How does an antibody grip a surface that mixes charge and grease? Our target was a tail assembly chaperone from Alphaproteobacteria, and the site combined acidic side chains, which are costly to strip of water, with hydrophobic patches on strands and helices. All structures and binding effects here were computed, and none was measured.

The target sequence: MADRTFTITKDGDEIPVIYTDDVLSEFRENKVALVDAEIETLRDRLFDRDDPPADAPRGADTRLGIVGPLIMEALDEGKETVVAQCVLWLAARHPEITGLEIFFGQFRYVSTAGADGASSMVH

The starting antibody Fv: VH: EVQLVESGGGLVQPGGSLRLSCAASGFTLSSYNIHWVRQAPGKGLEWVASIRPSSGSTSYADSVKGRFTISADTSKNTAYLQMNSLRAEDTAVYYCARSAQIFVKPGGNPAGGRIDYWGQGTLVTVSS VL: DIQMTQSPSSLSASVGDRVTITCRASQSIGNDLAWYQQKPGKAPKLLIYSGSSLQSGVPSRFSGSRSGTDFTLTISSLQPEDFATYYCQQYYSTLYTFGQGTKVEIK

Co-folded model of the target and the binder:
């Protein structure tokens, strides 16, 4: 099994998150729907359906505006399990996203398409 | 480029103490786990200790528990191995090595990880 | 502790030979196994990770495989620069363990 890498860059420092296809497949089968529900609950609590997260492109998955900040908070708090779960969720639901850039309390997704409409959030 | 540079090796008597340093450059220490691995002359590799600098979590081989302490100073980008109550069998080249901080196991939990980079080592000789 | 039993302890081979080194884990470790190459007076170098994945920059003549708890490193056509000692290492546990090493000598 080859490793996959999701690269988080925080203020210029790289933090690789490494997993295998088997780990991702197990997550898809057993956990992705539970994590969907948790993200969607948080989104609905924090944002009105008619007032989506800032900088979300039209047609973009509004859950992306929740997951980025969750990763940022988890890294600051040393909650590596939360980081791992969020990265697996991104790999499962948005395989074109290969990384996350974090700078000055903001974030931006990195994708293979370069024009997928991934967005950043300002605090 | 990634570098790990060990220092502090030397000759010490049995029962003595020595502190090794591992200076990291080309990466941020808190983004990786740091390991000490030793090799006695003519022998194989033996893992000694590990630290996750972000949390301070440590682990040790049974052969060194209670005698060796691994630590890190993220402000100096440096890891250390404090070696006390040294014995002749501790004579070895001591390598510093790193692994990715977040290596995801089945079930989605972080775990250890493969060592992707090694320093060049520092020799510790414990002899009368 | 997870014990890694490596064989043979040494071998001699000619340039161009196919060389096989085996490593057995004392319990299931999944694919959490790495192979390292160490040349005299040098630090170890990662060759194979996850049992079969080639590290960047490693020649394709190196390959790894797994059957249960048995892992194999293969050099398909031995080259003069492959004279070295090879170690397997499990990273399934945070208590890392290495095989005892296999010295490969070129005739």
């Amino acid at each position: 099994m080859a490793d996959r890498t999701f690269t988080i860059t925080k203020d210029g420092d790289e933090i690789p998150v490494i997993y295998t296809d088997d780990v991702l497949s197990e997550f898809r089968e057993n956990k992705v729907a539970l994590v969907d529900a948790e993200i969607e609950t948080l989104r609905d609590r924090l944002f009105d359906r008619d007032d989506p997260p800032a900088d979300a492109p039209r047609g973009a998955d509004t859950r992306l505006g929740i997951v980025g900040p969750l990763i940022m908070e988890a890294l600051d708090e040393g909650k590596e399990t939360v980081v791992a779960q969020c990265v697996l969720w991104l790999a499962a639901r948005h395989p074109e996203i290969t990384g996350l850039e974090i700078f000055f309390g903001q974030f931006r997704y990195v994708s293979t398409a370069g024009a997928d409409g991934a967005s950043s959030m300002v605090h | 480029e990634v570098q790990l540079v060990e220092s502090g090796g030397g000759l010490v008597q049995p029962g003595g103490s020595l502190r090794l340093s591992c200076a990291a450059s080309g990466f941020t220490l808190s983004s990786y786990n740091i390991h000490w691995v030793r090799q006695a002359p003519g022998k194989g590799l033996e893992w000694v200790a590990s630290i996750r600098p972000s949390s301070g979590s440590t682990s040790y081989a049974d052969s060194v528990k209670g005698r060796f302490t691994i630590s890190a100073d993220t402000s100096k980008n440096t890891a250390y191995l404090q070696m006390n109550s040294l014995r002749a069998e501790d004579t070895a080249v001591y390598y510093c090595a790193r692994s990715a901080q977040i290596f995801v196991k089945p079930g989605g939990n972080p775990a250890g990880g493969r060592i992707d980079y090694w320093g060049q080592g520092t020799l510790v000789t414990v002899s009368s | 502790d997870i014990q890694m039993t490596q064989s043979p302890s040494s071998l001699s081979a000619s340039v161009g030979d196919r060389v096989t080194i085996t490593c057995r884990a004392s319990q299931s470790i999944g694919n959490d196994l790495a192979w390292y190459q160490q040349k005299p007076g040098k630090a170890p170098k990662l060759l194979i990770y996850s049992g079969s994945s080639l590290q960047s920059g490693v020649p394709s003549r190196f390959s790894g495989s797994r059957s249960g708890t048995d892992f194999t490193l293969t050099i398909s056509s031995l080259q003069p620069e492959d004279f070295a000692t090879y170690y397997c290492q499990q990273y399934y546990s945070t208590l890392y363990t290495f095989g005892q090493g296999t010295k490969v000598e070129i005739k």

Residues are numbered sequentially along each chain, not by an antibody scheme. Initially, heavy-chain CDR-H3 ran along a target strand, with Ile102 and Val104 making backbone hydrogen bonds to the target's Ile18. Heavy-chain Arg52 and Arg114 formed salt bridges with the target's Glu80 and Asp3, respectively. Each variant was built on, and compared with, the best design so far, called the reference.

## Positions 100 and 53

Heavy-chain Ala100Met + light-chain Ser53Tyr was a poorer predicted binder. Ala100 had rested against the target's Ile18, while Ser53 grazed its first three residues. The variant could not be placed reliably on the target. Either larger side chain may have crowded the interface.

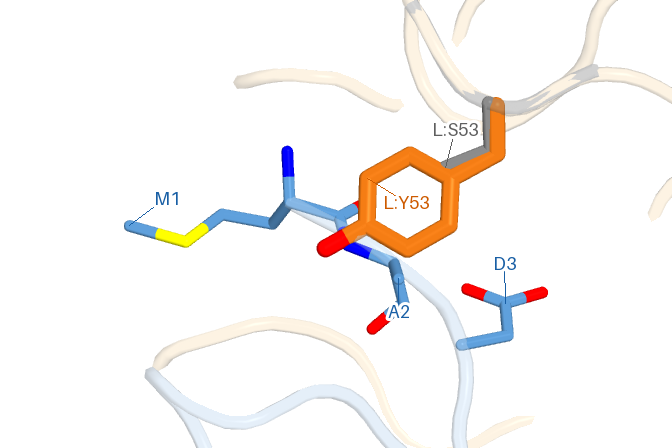
Light-chain Ser53Tyr, overlaid on the earlier pose near target Met1, Ala2 and Asp3, with the old side chain gray, the new orange and the target's residues blue. Dashes in these pictures mark polar contacts in a single prediction; the discussion ignores those that don't recur across predictions.

## Positions 103 and 110

Heavy-chain Phe103Ala + Pro110Gln was predicted to impair binding. Phe103 had covered the target's Ile18, and Pro110 its Glu80 and Thr81. No dependable pose emerged. Both edits reduced nonpolar character, a plausible cost that could not be assigned to either alone.

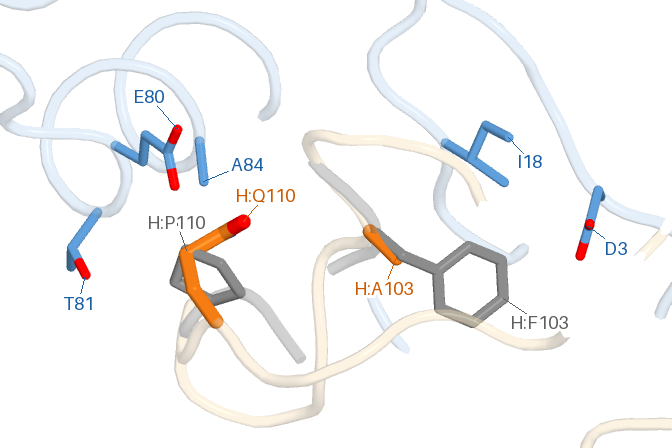
Heavy-chain Phe103Ala + Pro110Gln with target Ile18, Glu80 and Thr81.

## Position 102

With heavy-chain Ile102Ser, the antibody was predicted to bind worse. Isoleucine had nestled among the target's Val17, Glu80 and Val83, and the serine variant's placement was uncertain. Serine can make the same backbone bonds, so the likely loss was the hydrophobic bulk bridging strand and helix.

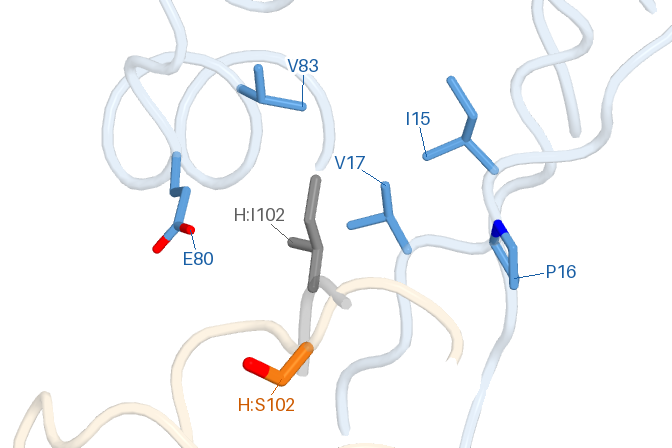
Heavy-chain Ile102Ser with target Val17, Glu80 and Val83.

## Aspartate at 104

Heavy-chain Val104Asp gave a poorer predicted binder. Valine had lain against the target's Tyr19 and Ala84; with aspartate, the model found no convincing arrangement. Burying a carboxylate on this nonpolar patch was probably too expensive.

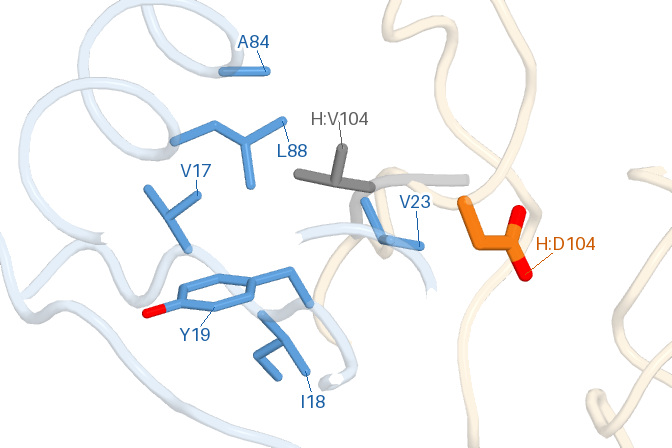
Heavy-chain Val104Asp, overlaid on the earlier pose beside target Tyr19 and Ala84.

## Serine at 100

Heavy-chain Ala100Ser was predicted to impair binding. Alanine's methyl had touched the target's Ile18, and adding just a hydroxyl left the pose unresolved. That suggested a snug, nonpolar spot.

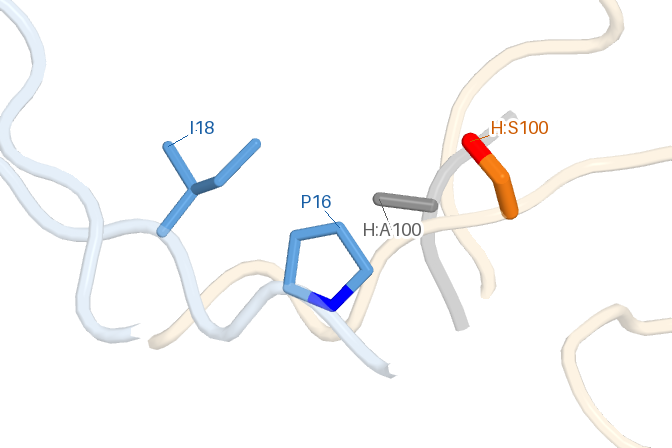
Heavy-chain Ala100Ser with target Pro16 and Ile18.

## Positions 32 and 109

Heavy-chain Tyr32Ile + Asn109Phe left predicted binding about the same. Position 32 lost its contact with the target's Pro16, while Phe109 settled onto the target's Thr81, which asparagine had only brushed. Heavy-chain Val104 also reached the target's Leu88. Gains and losses may have cancelled, and the starting design remained the reference.

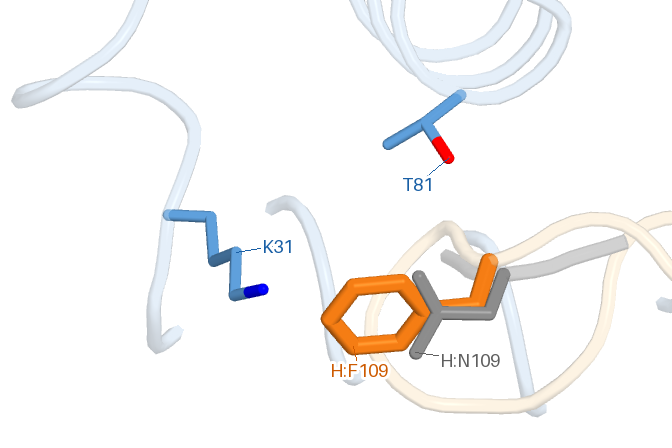
Heavy-chain Asn109Phe with target Lys31 and Thr81.

## Position 111

Heavy-chain Ala111Gly was predicted to improve binding greatly, and became the reference. Neither residue held a steady contact with the target. Heavy-chain Val104 gained the target's Leu88, but that had also happened in the preceding variant without net benefit, so contacts did not explain the result. Glycine allows backbone angles that alanine disfavors, and perhaps let the loop sit more comfortably.

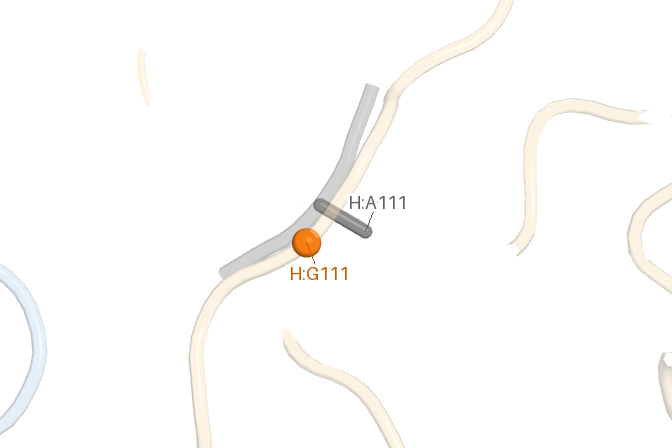
Heavy-chain Ala111Gly, with no target residue close enough to draw.

## Positions 103 and 114

Heavy-chain Phe103Met + Arg114Glu made a far poorer predicted binder. The ring on the target's Ile18 and the salt bridge to its Asp3 were both replaced, and no trustworthy pose remained. Repulsion between glutamate and Asp3 was a natural suspect, although losing the ring may also have mattered.

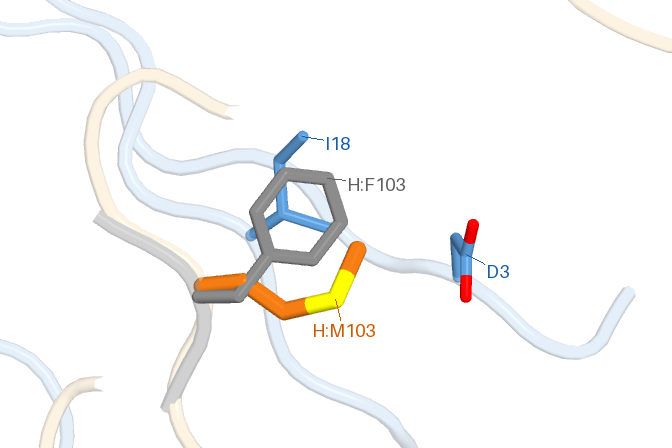
Heavy-chain Phe103Met with target Asp3 and Ile18.

## Positions 103 and 50

For heavy-chain Phe103Trp + light-chain Ser50Arg, predicted binding was essentially unchanged. Tryptophan still covered the target's Ile18, consistent with that surface accepting aromatic rings. Position 50 traded a hydrogen bond to the target's Asp3 for contact with its Thr20 and a salt bridge to its Asp22. The new ion pair brought no evident net gain, and neither edit was kept.

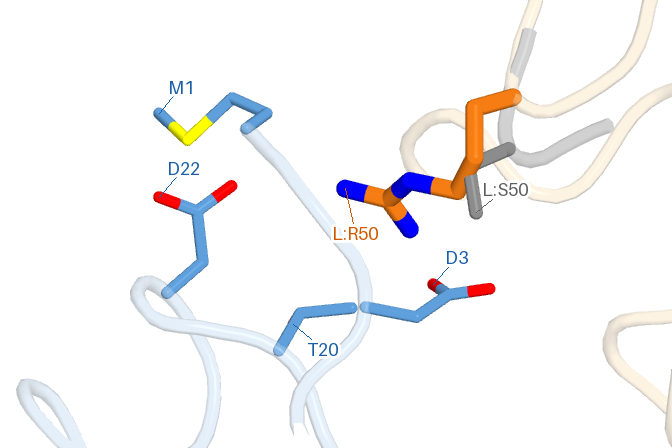
Light-chain Ser50Arg with target Asp3, Thr20 and Asp22.

## Positions 109 and 49

Heavy-chain Asn109Pro + light-chain Tyr49Leu was predicted to bind much worse. Asn109 had skimmed the target's Thr81 and Gln85, and Tyr49, a framework residue, had leaned on its Asp3. The variant's position was uncertain. Proline may have distorted the loop, or leucine may have been a poor neighbor for the acid.

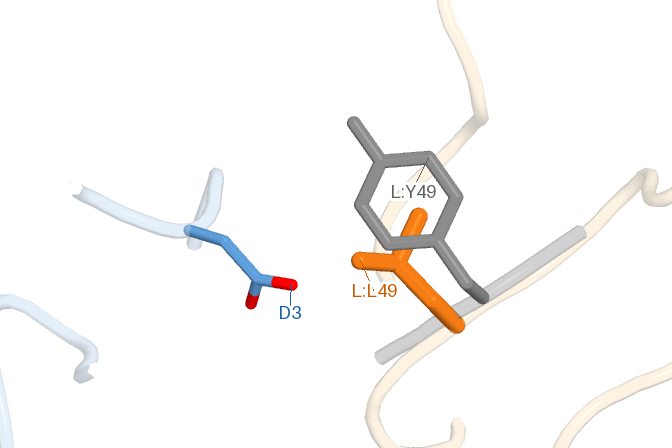
Light-chain Tyr49Leu with target Asp3.

## Positions 52 and 112

Heavy-chain Arg52Lys + Gly112Asn was a better predicted binder, and both edits passed into the reference. Lysine preserved the salt bridge to the target's Glu80, so either cation could serve. Position 112 had no lasting target contact before or after. The contacts left the gain unexplained.

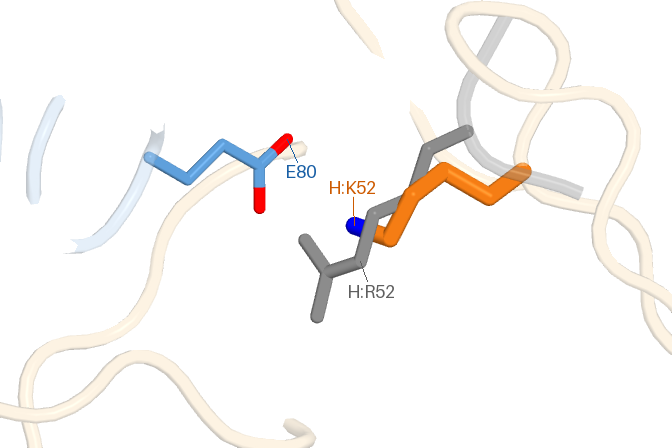
Heavy-chain Arg52Lys with target Glu80.

## Positions 29 and 110

Predicted binding improved with heavy-chain Leu29Ile + Pro110Ile, which became the reference. Position 29 never steadily touched the target, while Ile110 took over proline's contacts with the target's Glu80 and Thr81. Heavy-chain Val104 exchanged the target's Leu88 for its Val23. Isoleucine may have fitted the helix better, but an indirect effect from position 29 was also possible.

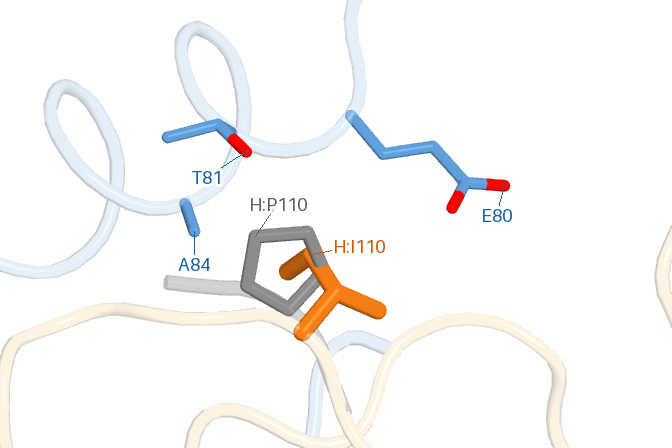
Heavy-chain Pro110Ile with target Glu80, Thr81 and Ala84.

## Positions 113 and 95

Heavy-chain Gly113Asn + light-chain Leu95Pro was predicted to impair binding severely. Neither original residue had engaged the target steadily, and afterward Asn113 merely grazed the target's Ile18. Such small contact changes did not account for the loss. Removing a glycine or introducing a proline may have strained a loop.

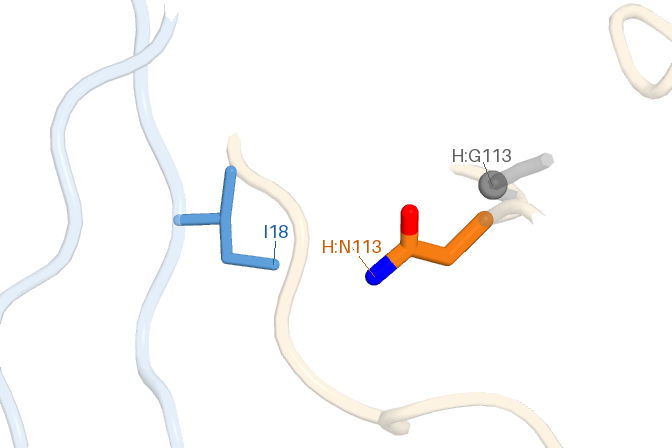
Heavy-chain Gly113Asn with target Ile18.

## Tyrosine at 104

Heavy-chain Val104Tyr yielded a much poorer predicted binder. Tyrosine kept the backbone bond to the target's Ile18 and contacts with its Val23 and Ala84, but swapped Tyr19 for Leu88. Two hydrogen bonds also disappeared: heavy-chain Gly107 to target Glu26, and light-chain Ser53 to the backbone of target Met1. The ring was probably too large and shifted the antibody.

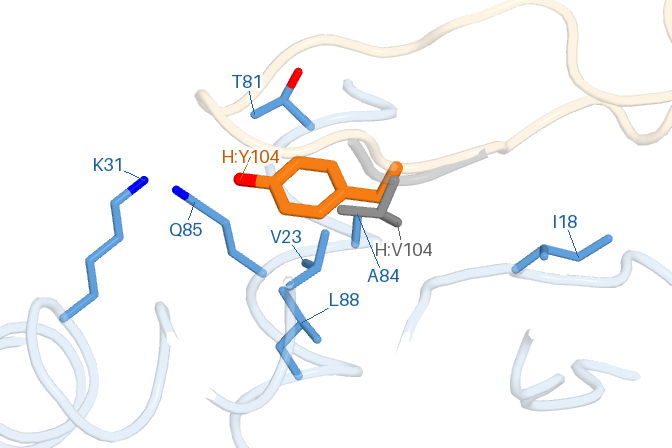
Heavy-chain Val104Tyr with target Ile18, Val23, Ala84 and Leu88.

## Threonine at 104

Heavy-chain Val104Thr was predicted to bind far worse. Threonine retained the backbone pairing with the target's Ile18, added another hydrogen bond to that backbone and still touched Tyr19, but lost the target's Val23 and Ala84. Since threonine nearly matches valine in shape, the extra bond apparently could not repay the lost hydrophobic contact.

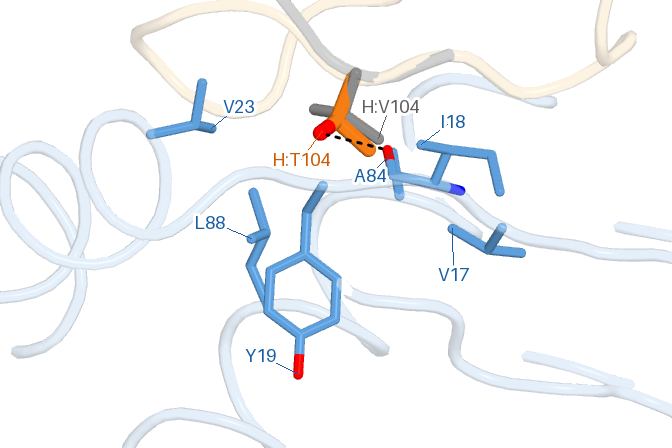
Heavy-chain Val104Thr with target Ile18, Tyr19, Val23 and Ala84.

## The design and its target

The best design carried heavy-chain Leu29Ile + Arg52Lys + Pro110Ile + Ala111Gly + Gly112Asn. It was a far better predicted binder than the start, with a confidently modelled interface.

Its sequence: VH: EVQLVESGGGLVQPGGSLRLSCAASGFTISSYNIHWVRQAPGKGLEWVASIKPSSGSTSYADSVKGRFTISADTSKNTAYLQMNSLRAEDTAVYYCARSAQIFVKPGGNIGNGRIDYWGQGTLVTVSS VL: DIQMTQSPSSLSASVGDRVTITCRASQSIGNDLAWYQQKPGKAPKLLIYSGSSLQSGVPSRFSGSRSGTDFTLTISSLQPEDFATYYCQQYYSTLYTFGQGTKVEIK

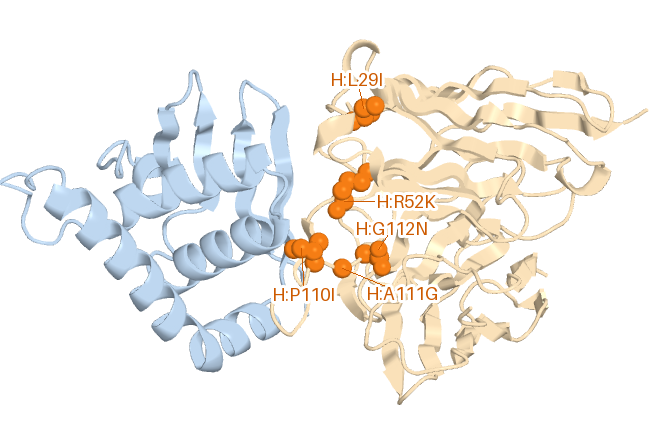
The final complex, with the target pale blue, the binder pale orange and the changed side chains as orange spheres.

The predictions favored a CDR-H3 paired backbone to backbone with the target's Ile18 and flanked by well-fitted nonpolar groups. On the heavy chain, that meant alanine at 100, isoleucine at 102 against the target's Val17, and an aromatic ring at 103 over its Ile18. Position 104 preferred valine against the target's Tyr19, Val23 and Ala84, while 110 accommodated proline or isoleucine against its Glu80 and Thr81.

Around that core, the favored designs kept cations at heavy-chain 52 and 114, facing the target's Glu80 and Asp3, with light-chain Tyr49 also against Asp3. Glycine at heavy-chain 111 gave a large predicted gain without steadily touching the target.

The predictions argued against polar replacements at heavy-chain 100, 102 and 104, and against a bulky ring at 104. On weaker evidence from paired edits, they also discouraged an acid at heavy-chain 114, new loop prolines and giving up heavy-chain Gly113.